Biochemist: What is the target, and where does the binder sit?

Structural biologist: It is Lgg-1, an autophagy protein of the Atg8 family. The site spans an exposed strand edge and the hydrophobic surfaces on either side, bordered by charged residues. Every structure and outcome here is computed, with no experimental confirmation.

Biochemist: The target sequence is: MKWVYKEENNFEKRKAEGDKIRRKYPDRIPVIVEKAPKSRLRDLDKKKYLVPSDLTVGQFYFLIRKRIHLRPEDALFFFVNNVIPQTMTTMGQLYQDHHEEDLFLYIAYSDESVYGA

The starting binder, a nanobody, is: EVQLVESGGGLVQPGGSLTLSCAASGFTFSLNTMAWYRQAPGKKRELVAGITSDGRTNYMDSVKGRFTISRDNAKNSVYLQMNSLRAEDTAVYYCATYQIRRYGIVSWDDVPLLWGQGTLVTVSS

Structure prediction before any mutation:
């Protein structure tokens, strides 16, 4: 997967930021959220987010739809490690299973069910 | 109106101790993470210690083992016990809080931090 955050920041910078954010906000999950490269969706204004551990993927989906101004009929899909996560999974569980060595969870969003399409 | 009022600062000799207090009002104190920051002259404000709503603590490396953050939710107060004080601990100490919505998300670049006016700690011979 291609991430703007990783292109702009080498691993040492990302790990230092991850350590700092986990220390500063220990009760929240740090997530990098980026639009999939070829998606036609609106970009988020920010890519660095704190989310509650008990927030479900389904609730996160609703919040992202609102932030990028999607209508109910518009498609939205999330990808974590190129896989669409289950809606009932919590962000805390997703973080535990999929956070990277820099301590961030990376989530891509797209209007299509195949990443990069 | 949210208010944070620090007290307990003063002049102390190296190796001495002080207890800082912060009285909070205007928000649901028991739900908020509380923190102490400090700023020495000519330096950036830095996180010293934090304590979550459920009592988990964190410390900057240089104060670990010397400083203890605590909270009393019944009194809407957070404390910083400072022991074995050193000259480099001289700074204005600020009580701070942030609030993140239970089901909201926020960019960590945009987290609203609210500050007290600060209390001066001077460590000098």
């Amino acid at each position: 997967m291609k991430w703007v955050y990783k292109e702009e920041n080498n691993f040492e910078k990302r790990k230092a930021e991850g350590d700092k954010i986990r220390r500063k906000y220990p009760d929240r999950i740090p997530v990098i959220v980026e639009k999939a490269p070829k998606s036609r969706l609106r970009d988020l204004d920010k890519k660095k987010y704190l989310v509650p551990s008990d927030l479900t993927v389904g609730q996160f989906y609703f919040l992202i739809r609102k932030r990028i101004h999607l209508r109910p009929e518009d498609a939205l899909f999330f990808f974590v490690n190129n896989v669409i996560p289950q809606t009932m999974t919590t962000m805390g569980q997703l973080y535990q299973d999929h956070h990277e060595e820099d301590l961030f969870l990376y989530i891509a969003y797209s209007d299509e069910s195949v990443y990069g399409a | 109106e949210v208010q944070l009022v620090e007290s307990g600062g003063g002049l102390v000799q190296p190796g001495g101790s002080l207890t800082l207090s912060c009285a909070a009002s205007g928000f649901t104190f028991s739900l908020n993470t509380m923190a102490w920051y400090r700023q020495a002259p000519g330096k950036k404000r830095e996180l010293v210690a934090g304590i979550t709503s459920d009592g988990r603590t964190n410390y900057m490396d240089s104060v670990k083992g010397r400083f203890t953050i605590s909270r009393d939710n019944a009194k809407n107060s957070v404390y910083l016990q400072m022991n074995s004080l050193r000259a480099e601990d001289t700074a204005v100490y600020y009580c701070a809080t942030y609030q993140i919505r239970r089901y909201g998300i926020v960019s960590w670049d945009d987290v609203p931090l609210l500050w007290g006016q600060g209390t001066l700690v001077t460590v000098s011979s």

Numbering runs sequentially along each chain, without an antibody scheme. The binder's Gly104, in CDR3, grazes the target's Leu50 and Pro52. Does serine in place of Gly104 reduce binding?

Structural biologist: No, it increases predicted binding, and this mutant becomes the running best. Serine keeps those light contacts and brushes target Leu63, while binder Asn58 eases off target Arg23. So little contact is added that the benefit may come from a less flexible loop.

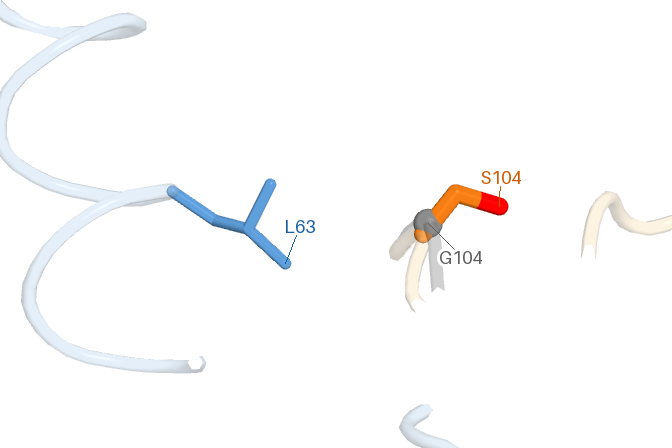
Serine (orange) in place of Gly104 (gray), with target Leu63 (blue). The close-ups each come from a single predicted structure, whose polar contacts are dashed; the description keeps to bonds found in a majority of the models.

Biochemist: In CDR3, Tyr98 rests on target Tyr25 and hydrogen-bonds to Asp27. Binder Trp108 nestles among target Glu17, Ile21, Pro30, Ile32, Lys48, Tyr49, Leu50 and Phe104, hydrogen-bonding to Glu17 and pairing backbones with Lys48. Is binding diminished with asparagine in place of Tyr98 and isoleucine in place of Trp108?

Structural biologist: Yes, greatly diminished in the prediction, which finds no reliable pose. Losing two aromatic side chains probably leaves gaps, though their effects cannot be separated.

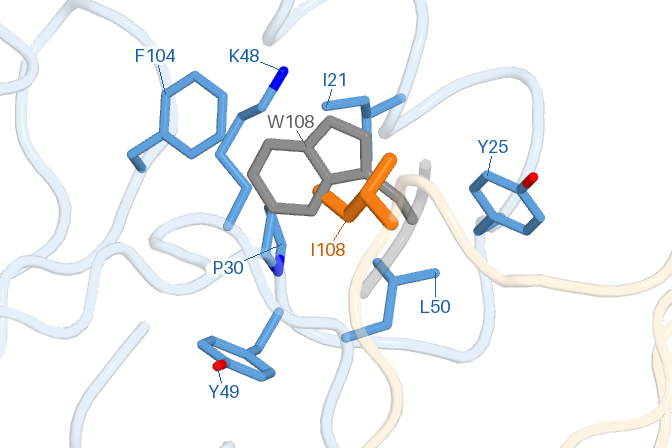
Isoleucine in place of Trp108, with target Ile21, Pro30, Leu50 and Phe104.

Biochemist: Thr33, in CDR1, hydrogen-bonds to target Asp27. Would histidine in place of Thr33, with tyrosine in place of the pocket-filling Trp108, hurt how this binder sticks?

Structural biologist: Yes, it's predicted to hurt. Histidine lies against target Pro26 without the Asp27 bond. Tyrosine hydrogen-bonds to target Glu17 and Lys48 but loses Pro30, Ile32, Tyr49 and Phe104, suggesting an underfilled pocket. Either substitution could contribute.

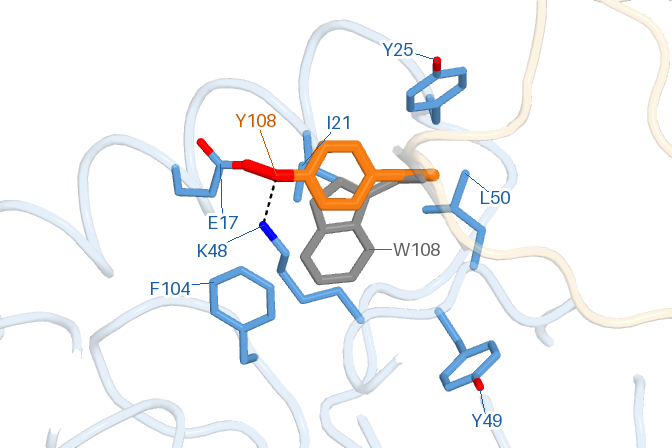
Tyrosine in place of Trp108, with target Glu17, Ile21, Lys48 and Leu50.

Biochemist: Asn58, in CDR2, skims target Arg23 and Pro26, and Leu113, in CDR3, skims target Lys24 and Tyr25. With phenylalanine in place of Asn58 and arginine in place of Leu113, how does the binder compare with the running best?

Structural biologist: It is predicted to bind far worse. Phenylalanine settles against Arg23 and Pro26, while the new arginine presses on Lys24. Repulsion between those two positive charges is a plausible cause, though neither substitution is isolated.

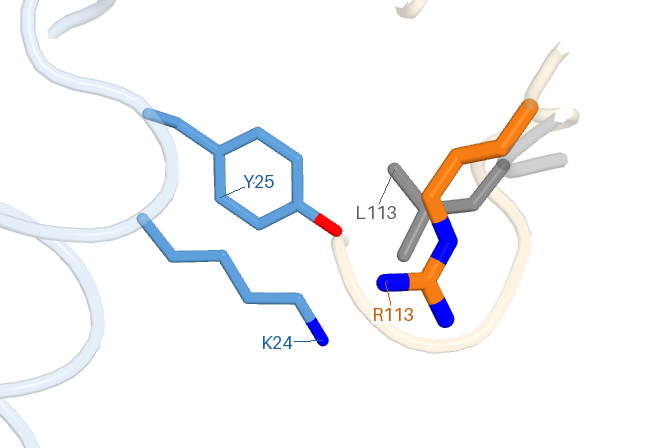
Arginine in place of Leu113, with target Lys24 and Tyr25.

Biochemist: Ser107, in CDR3, touches target Lys46 and hydrogen-bonds to the Lys48 backbone. Does glutamate in place of Ser107, with tyrosine in place of Trp108 in the pocket, reduce binding?

Structural biologist: Yes, it sharply reduces predicted binding. Glutamate meets target Lys46 and Tyr49 but lacks serine's hydrogen bond, and tyrosine again fills less of the pocket. Binder Asp110 also loses its salt bridge to Lys46. These losses may add up.

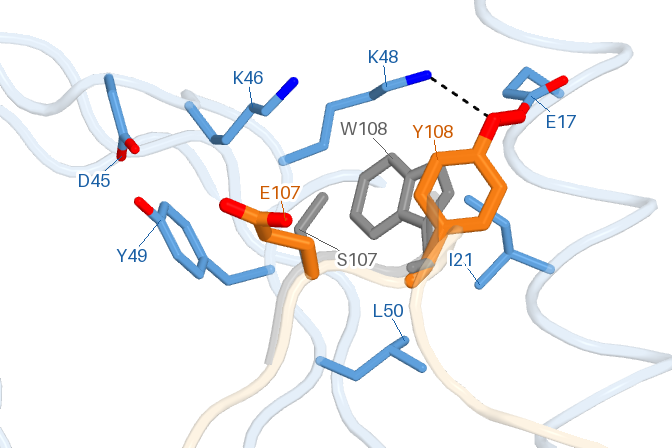
Glutamate in place of Ser107 and tyrosine in place of Trp108, with target Glu17, Lys46, Lys48 and Tyr49.

Biochemist: Asp110, in CDR3, makes that salt bridge, and binder Tyr98 engages target Tyr25 and Asp27. Is binding diminished with lysine in place of Tyr98 and alanine in place of Asp110?

Structural biologist: Yes, computed binding is much diminished. Lysine hardly reaches Tyr25, and alanine has no lasting contact. Elsewhere, binder Leu31 gains target Arg23 and binder Gln99 and Ile100 gain Tyr25, while binder Thr33, Thr52 and Ile105 lose contacts. The binder seems to shift with both anchors gone.

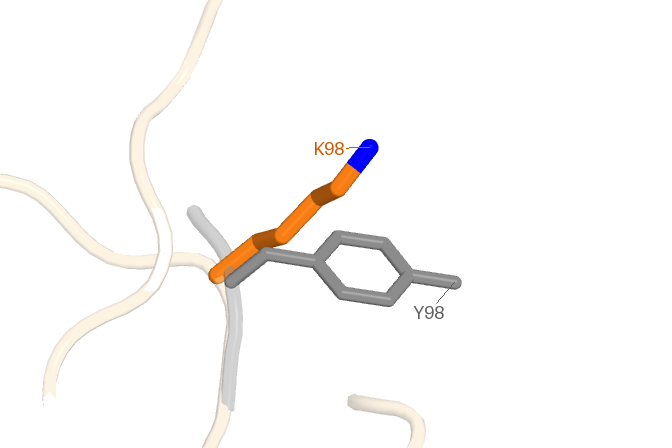
Lysine in place of Tyr98, with the old binder laid onto the new pose.

Biochemist: Tyr103, in CDR3, leans on target Leu55 and Gln59. Would phenylalanine in place of Tyr103 hurt binding?

Structural biologist: Yes, it's expected to hurt. The ring keeps both neighbours, and binder Asn58 regains target Arg23, so the contacts don't explain the loss.

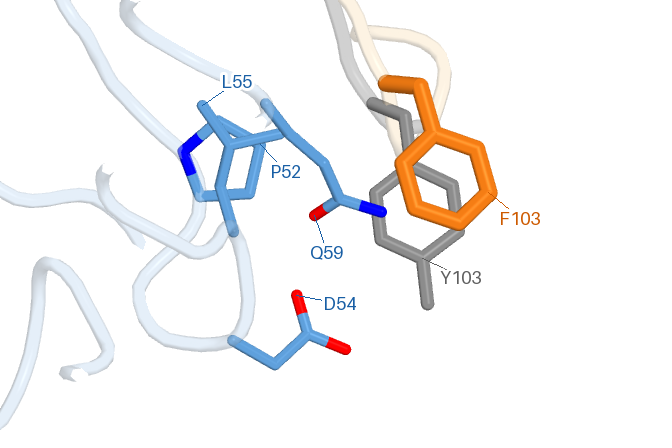
Phenylalanine in place of Tyr103, with target Pro52, Asp54, Leu55 and Gln59.

Biochemist: With just tyrosine in place of Thr33, the hydrogen-bond partner of target Asp27, how does the binder compare with the running best?

Structural biologist: It binds worse in the prediction. Like histidine, tyrosine rests on target Pro26 and gives up the Asp27 bond. Threonine's short side chain probably holds its hydroxyl at a distance neither ring can match.

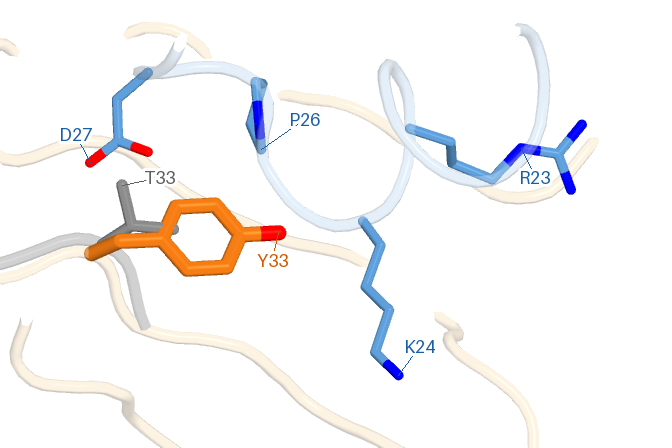
Tyrosine in place of Thr33, with target Arg23, Lys24, Pro26 and Asp27.

Biochemist: Thr52, in CDR2, sits against target Pro26. Does histidine in place of Thr52 reduce binding?

Structural biologist: Yes, modelled binding falls steeply. Histidine finds no stable partner. Binder Val106 gains packing against target Leu50, but binder Tyr98 loses its bond to target Asp27, and Trp108 its backbone pairing with target Lys48. The bulkier ring may nudge the binder out of position.

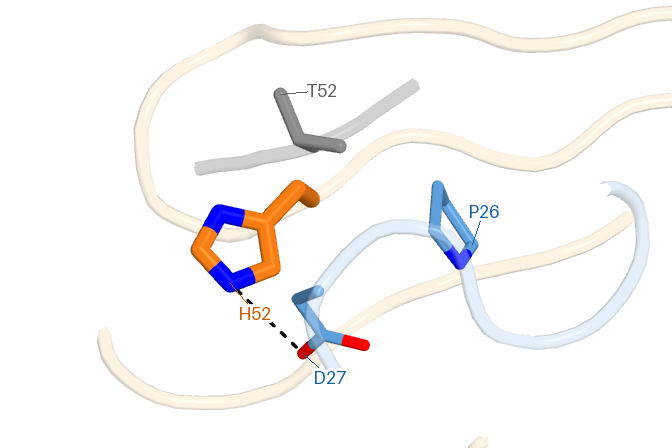
Histidine in place of Thr52, with target Pro26 and Asp27.

Biochemist: Binder Trp108 fills its pocket and hydrogen-bonds to target Glu17. Is binding diminished with phenylalanine in place of Trp108, on its own?

Structural biologist: Yes, predicted binding is severely diminished, and no trustworthy pose emerges. Phenylalanine is smaller and its ring cannot donate that hydrogen bond. Together with the isoleucine and tyrosine mutants, this suggests the pocket needs the whole indole.

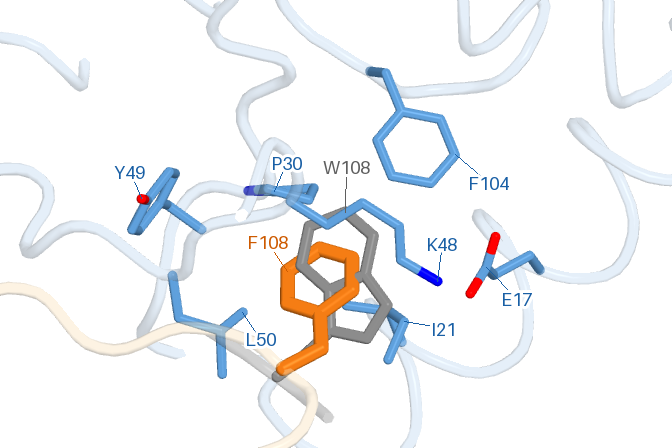
Phenylalanine in place of Trp108, with target Glu17, Ile21, Pro30 and Phe104.

Biochemist: Back at the ring beside target Leu55 and Gln59, would leucine in place of Tyr103 hurt how the binder sticks?

Structural biologist: Yes, it's predicted to hurt. Leucine keeps Leu55 but loses Gln59. Shorter reach may matter, but cannot be the whole story, since phenylalanine keeps both and also falls behind.

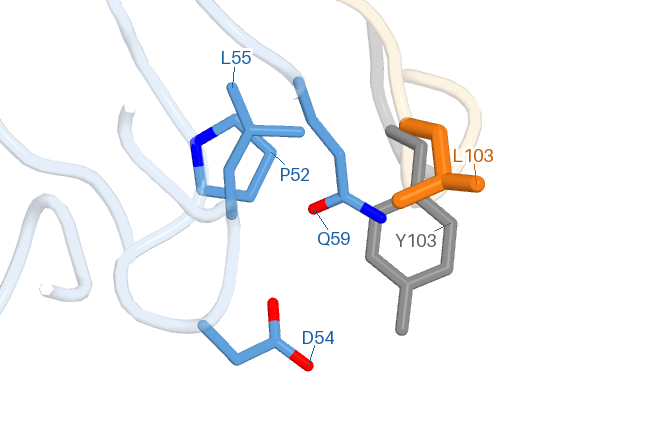
Leucine in place of Tyr103, with target Pro52, Asp54, Leu55 and Gln59.

Biochemist: Ile105, in CDR3, occupies a second pocket, formed by target Tyr49, Val51, Phe60, Leu63 and Arg67, and its backbone hydrogen-bonds to Arg67. With tyrosine in place of Ile105, how does the binder compare with the running best?

Structural biologist: It is expected to bind far worse. Tyrosine keeps those neighbours and adds target Ile64, but the Arg67 bond disappears, as does binder Trp108's backbone pairing. The larger ring probably fits only by displacing the loop.

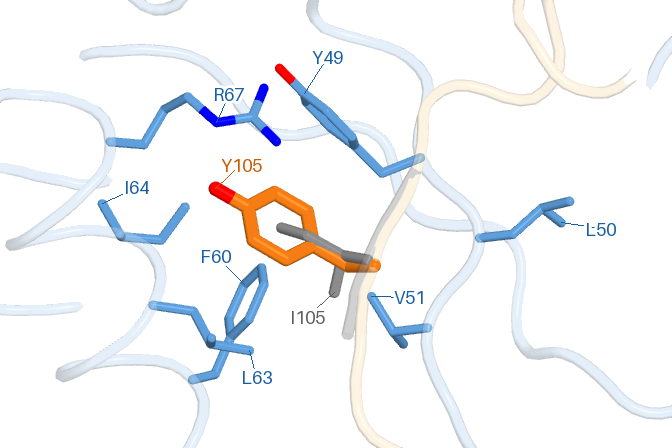
Tyrosine in place of Ile105, with target Tyr49, Phe60, Leu63, Ile64 and Arg67.

Biochemist: Binder Ser107 lies beside target Lys46 and bonds to the Lys48 backbone. Does aspartate in place of Ser107 reduce binding?

Structural biologist: Yes, it greatly reduces predicted binding, leaving the pose uncertain. Like glutamate, aspartate lacks a hydroxyl to donate a hydrogen bond to the target backbone, which may be the cost.

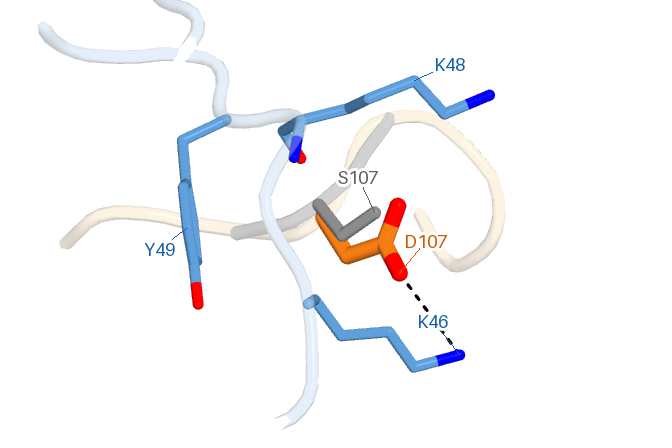
Aspartate in place of Ser107, with target Lys46, Lys48 and Tyr49.

Biochemist: Is binding diminished with proline in place of Asp110, the salt-bridge partner of target Lys46?

Structural biologist: Yes, heavily diminished in the prediction, with no dependable pose to inspect. Proline removes the charge and restricts the backbone, and either might unsettle the loop.

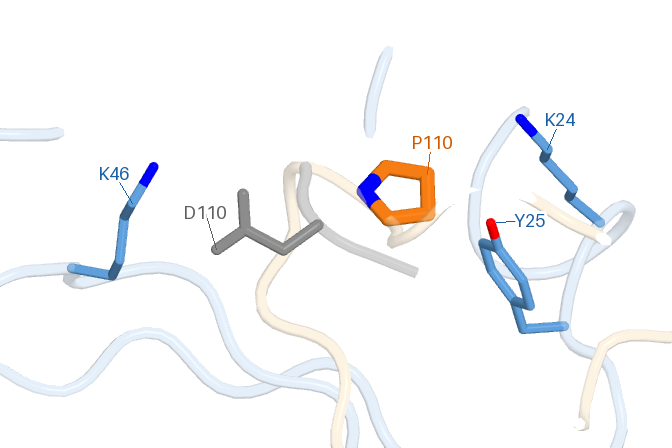
Proline in place of Asp110, laid onto the earlier design's pose, with target Lys24, Tyr25 and Lys46.

Biochemist: Binder Leu113 only brushes target Lys24 and Tyr25. Would phenylalanine in place of Leu113 hurt binding?

Structural biologist: No, it's actually predicted to help, and it joins Ser104 in the running best. The ring packs against both residues, while binder Tyr98 settles onto target Asp27 and binder Val106 onto target Leu50. A larger, uncharged side chain likely closes a gap without the repulsion arginine would bring.

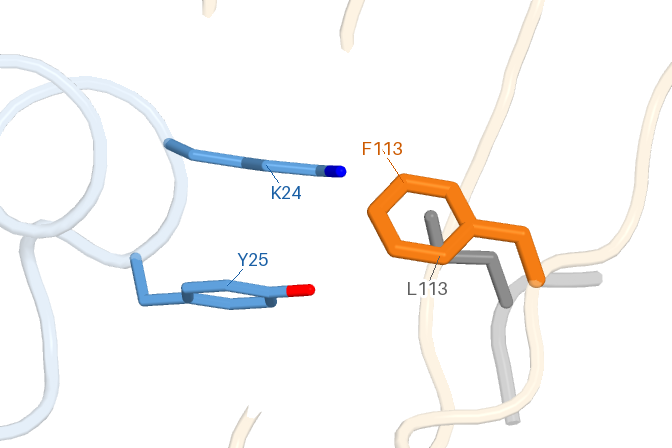
Phenylalanine in place of Leu113, with target Lys24 and Tyr25.

Biochemist: In that binder, Ser107 still touches target Lys46 and bonds to the Lys48 backbone. With aspartate in place of Ser107 now, how does it compare with the running best?

Structural biologist: It is predicted to bind worse. This time a pose forms, with salt bridges from Asp107 to target Lys46 and from binder Asp109 to target Lys48. They apparently fail to make up for serine's lost hydrogen bond.

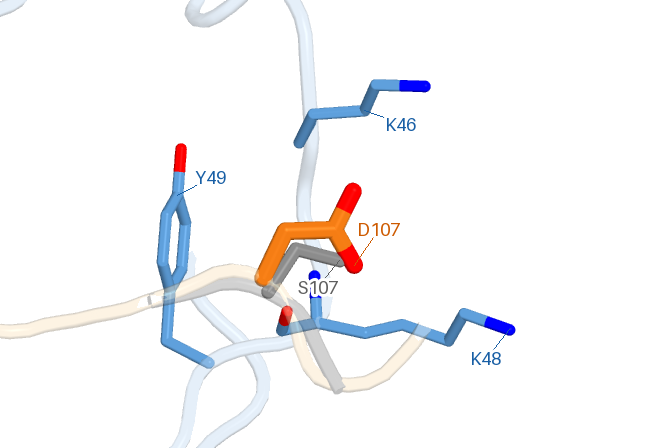
Aspartate in place of Ser107, shown with target Lys46, Lys48 and Tyr49.

Biochemist: Binder Asn58 grazes target Arg23 and Pro26, and binder Tyr103 now only skims target Asp54 and Leu63. Does valine in place of Asn58, with phenylalanine in place of Tyr103, reduce binding?

Structural biologist: No, it increases computed binding, and both are carried forward. Valine packs against Pro26, while phenylalanine lightly touches target Pro52, Asp54, Leu55 and Leu63. A nonpolar partner for Pro26 may help, but valine never appears alone, and phenylalanine's earlier setback comes in a different background, so the credit stays with the pair.

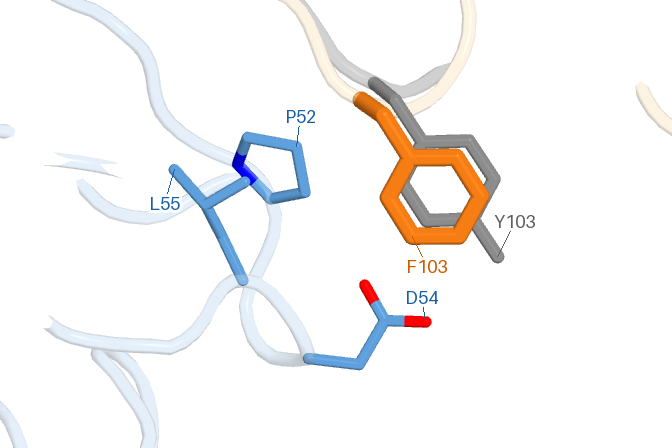
Phenylalanine in place of Tyr103, with target Pro52, Asp54 and Leu55.

Biochemist: Which design is best overall?

Structural biologist: That one, with valine in place of Asn58, phenylalanine in place of Tyr103, serine in place of Gly104 and phenylalanine in place of Leu113. It is predicted to bind far better than the start, with a confidently modelled interface.

Its sequence is: EVQLVESGGGLVQPGGSLTLSCAASGFTFSLNTMAWYRQAPGKKRELVAGITSDGRTVYMDSVKGRFTISRDNAKNSVYLQMNSLRAEDTAVYYCATYQIRRFSIVSWDDVPFLWGQGTLVTVSS

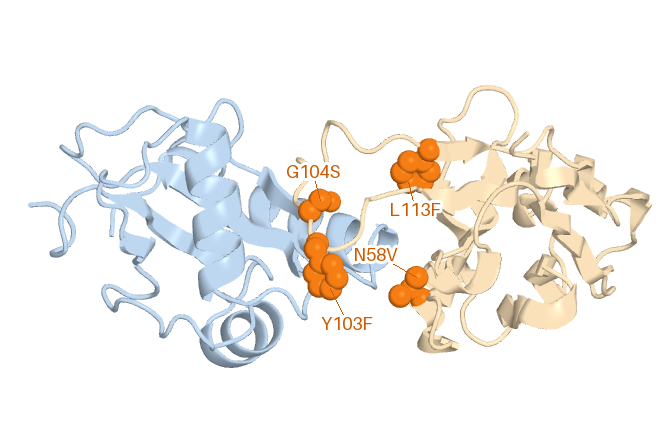
The final complex, with the target pale blue, the binder pale orange and the substituted side chains as orange spheres.

Biochemist: So what does this target want from a binder?

Structural biologist: The predictions favor a CDR3 that pairs its backbone with target Lys48 and Leu50 and fills both flanking pockets: tryptophan at binder position 108, for its breadth and its bond to Glu17, and a compact isoleucine at 105. They favor serine at 107 to bond with the target backbone, and aspartate at 110 opposite target Lys46.

Around target Lys24 to Asp27, they favor small threonines at binder positions 33 and 52 and phenylalanine at 113. Binder Tyr98 also looks worth keeping, though it changes only alongside other substitutions. Serine is preferred to glycine at 104, and Val58 and Phe103 are supported as a pair.

They disfavor smaller residues at 108, bulky rings at 33, 52 and 105, acids at 107, proline at 110 and possibly positive charge at 113. Extra packing or salt bridges bring no predicted gain here when the binder gives up hydrogen bonds to the target's strand.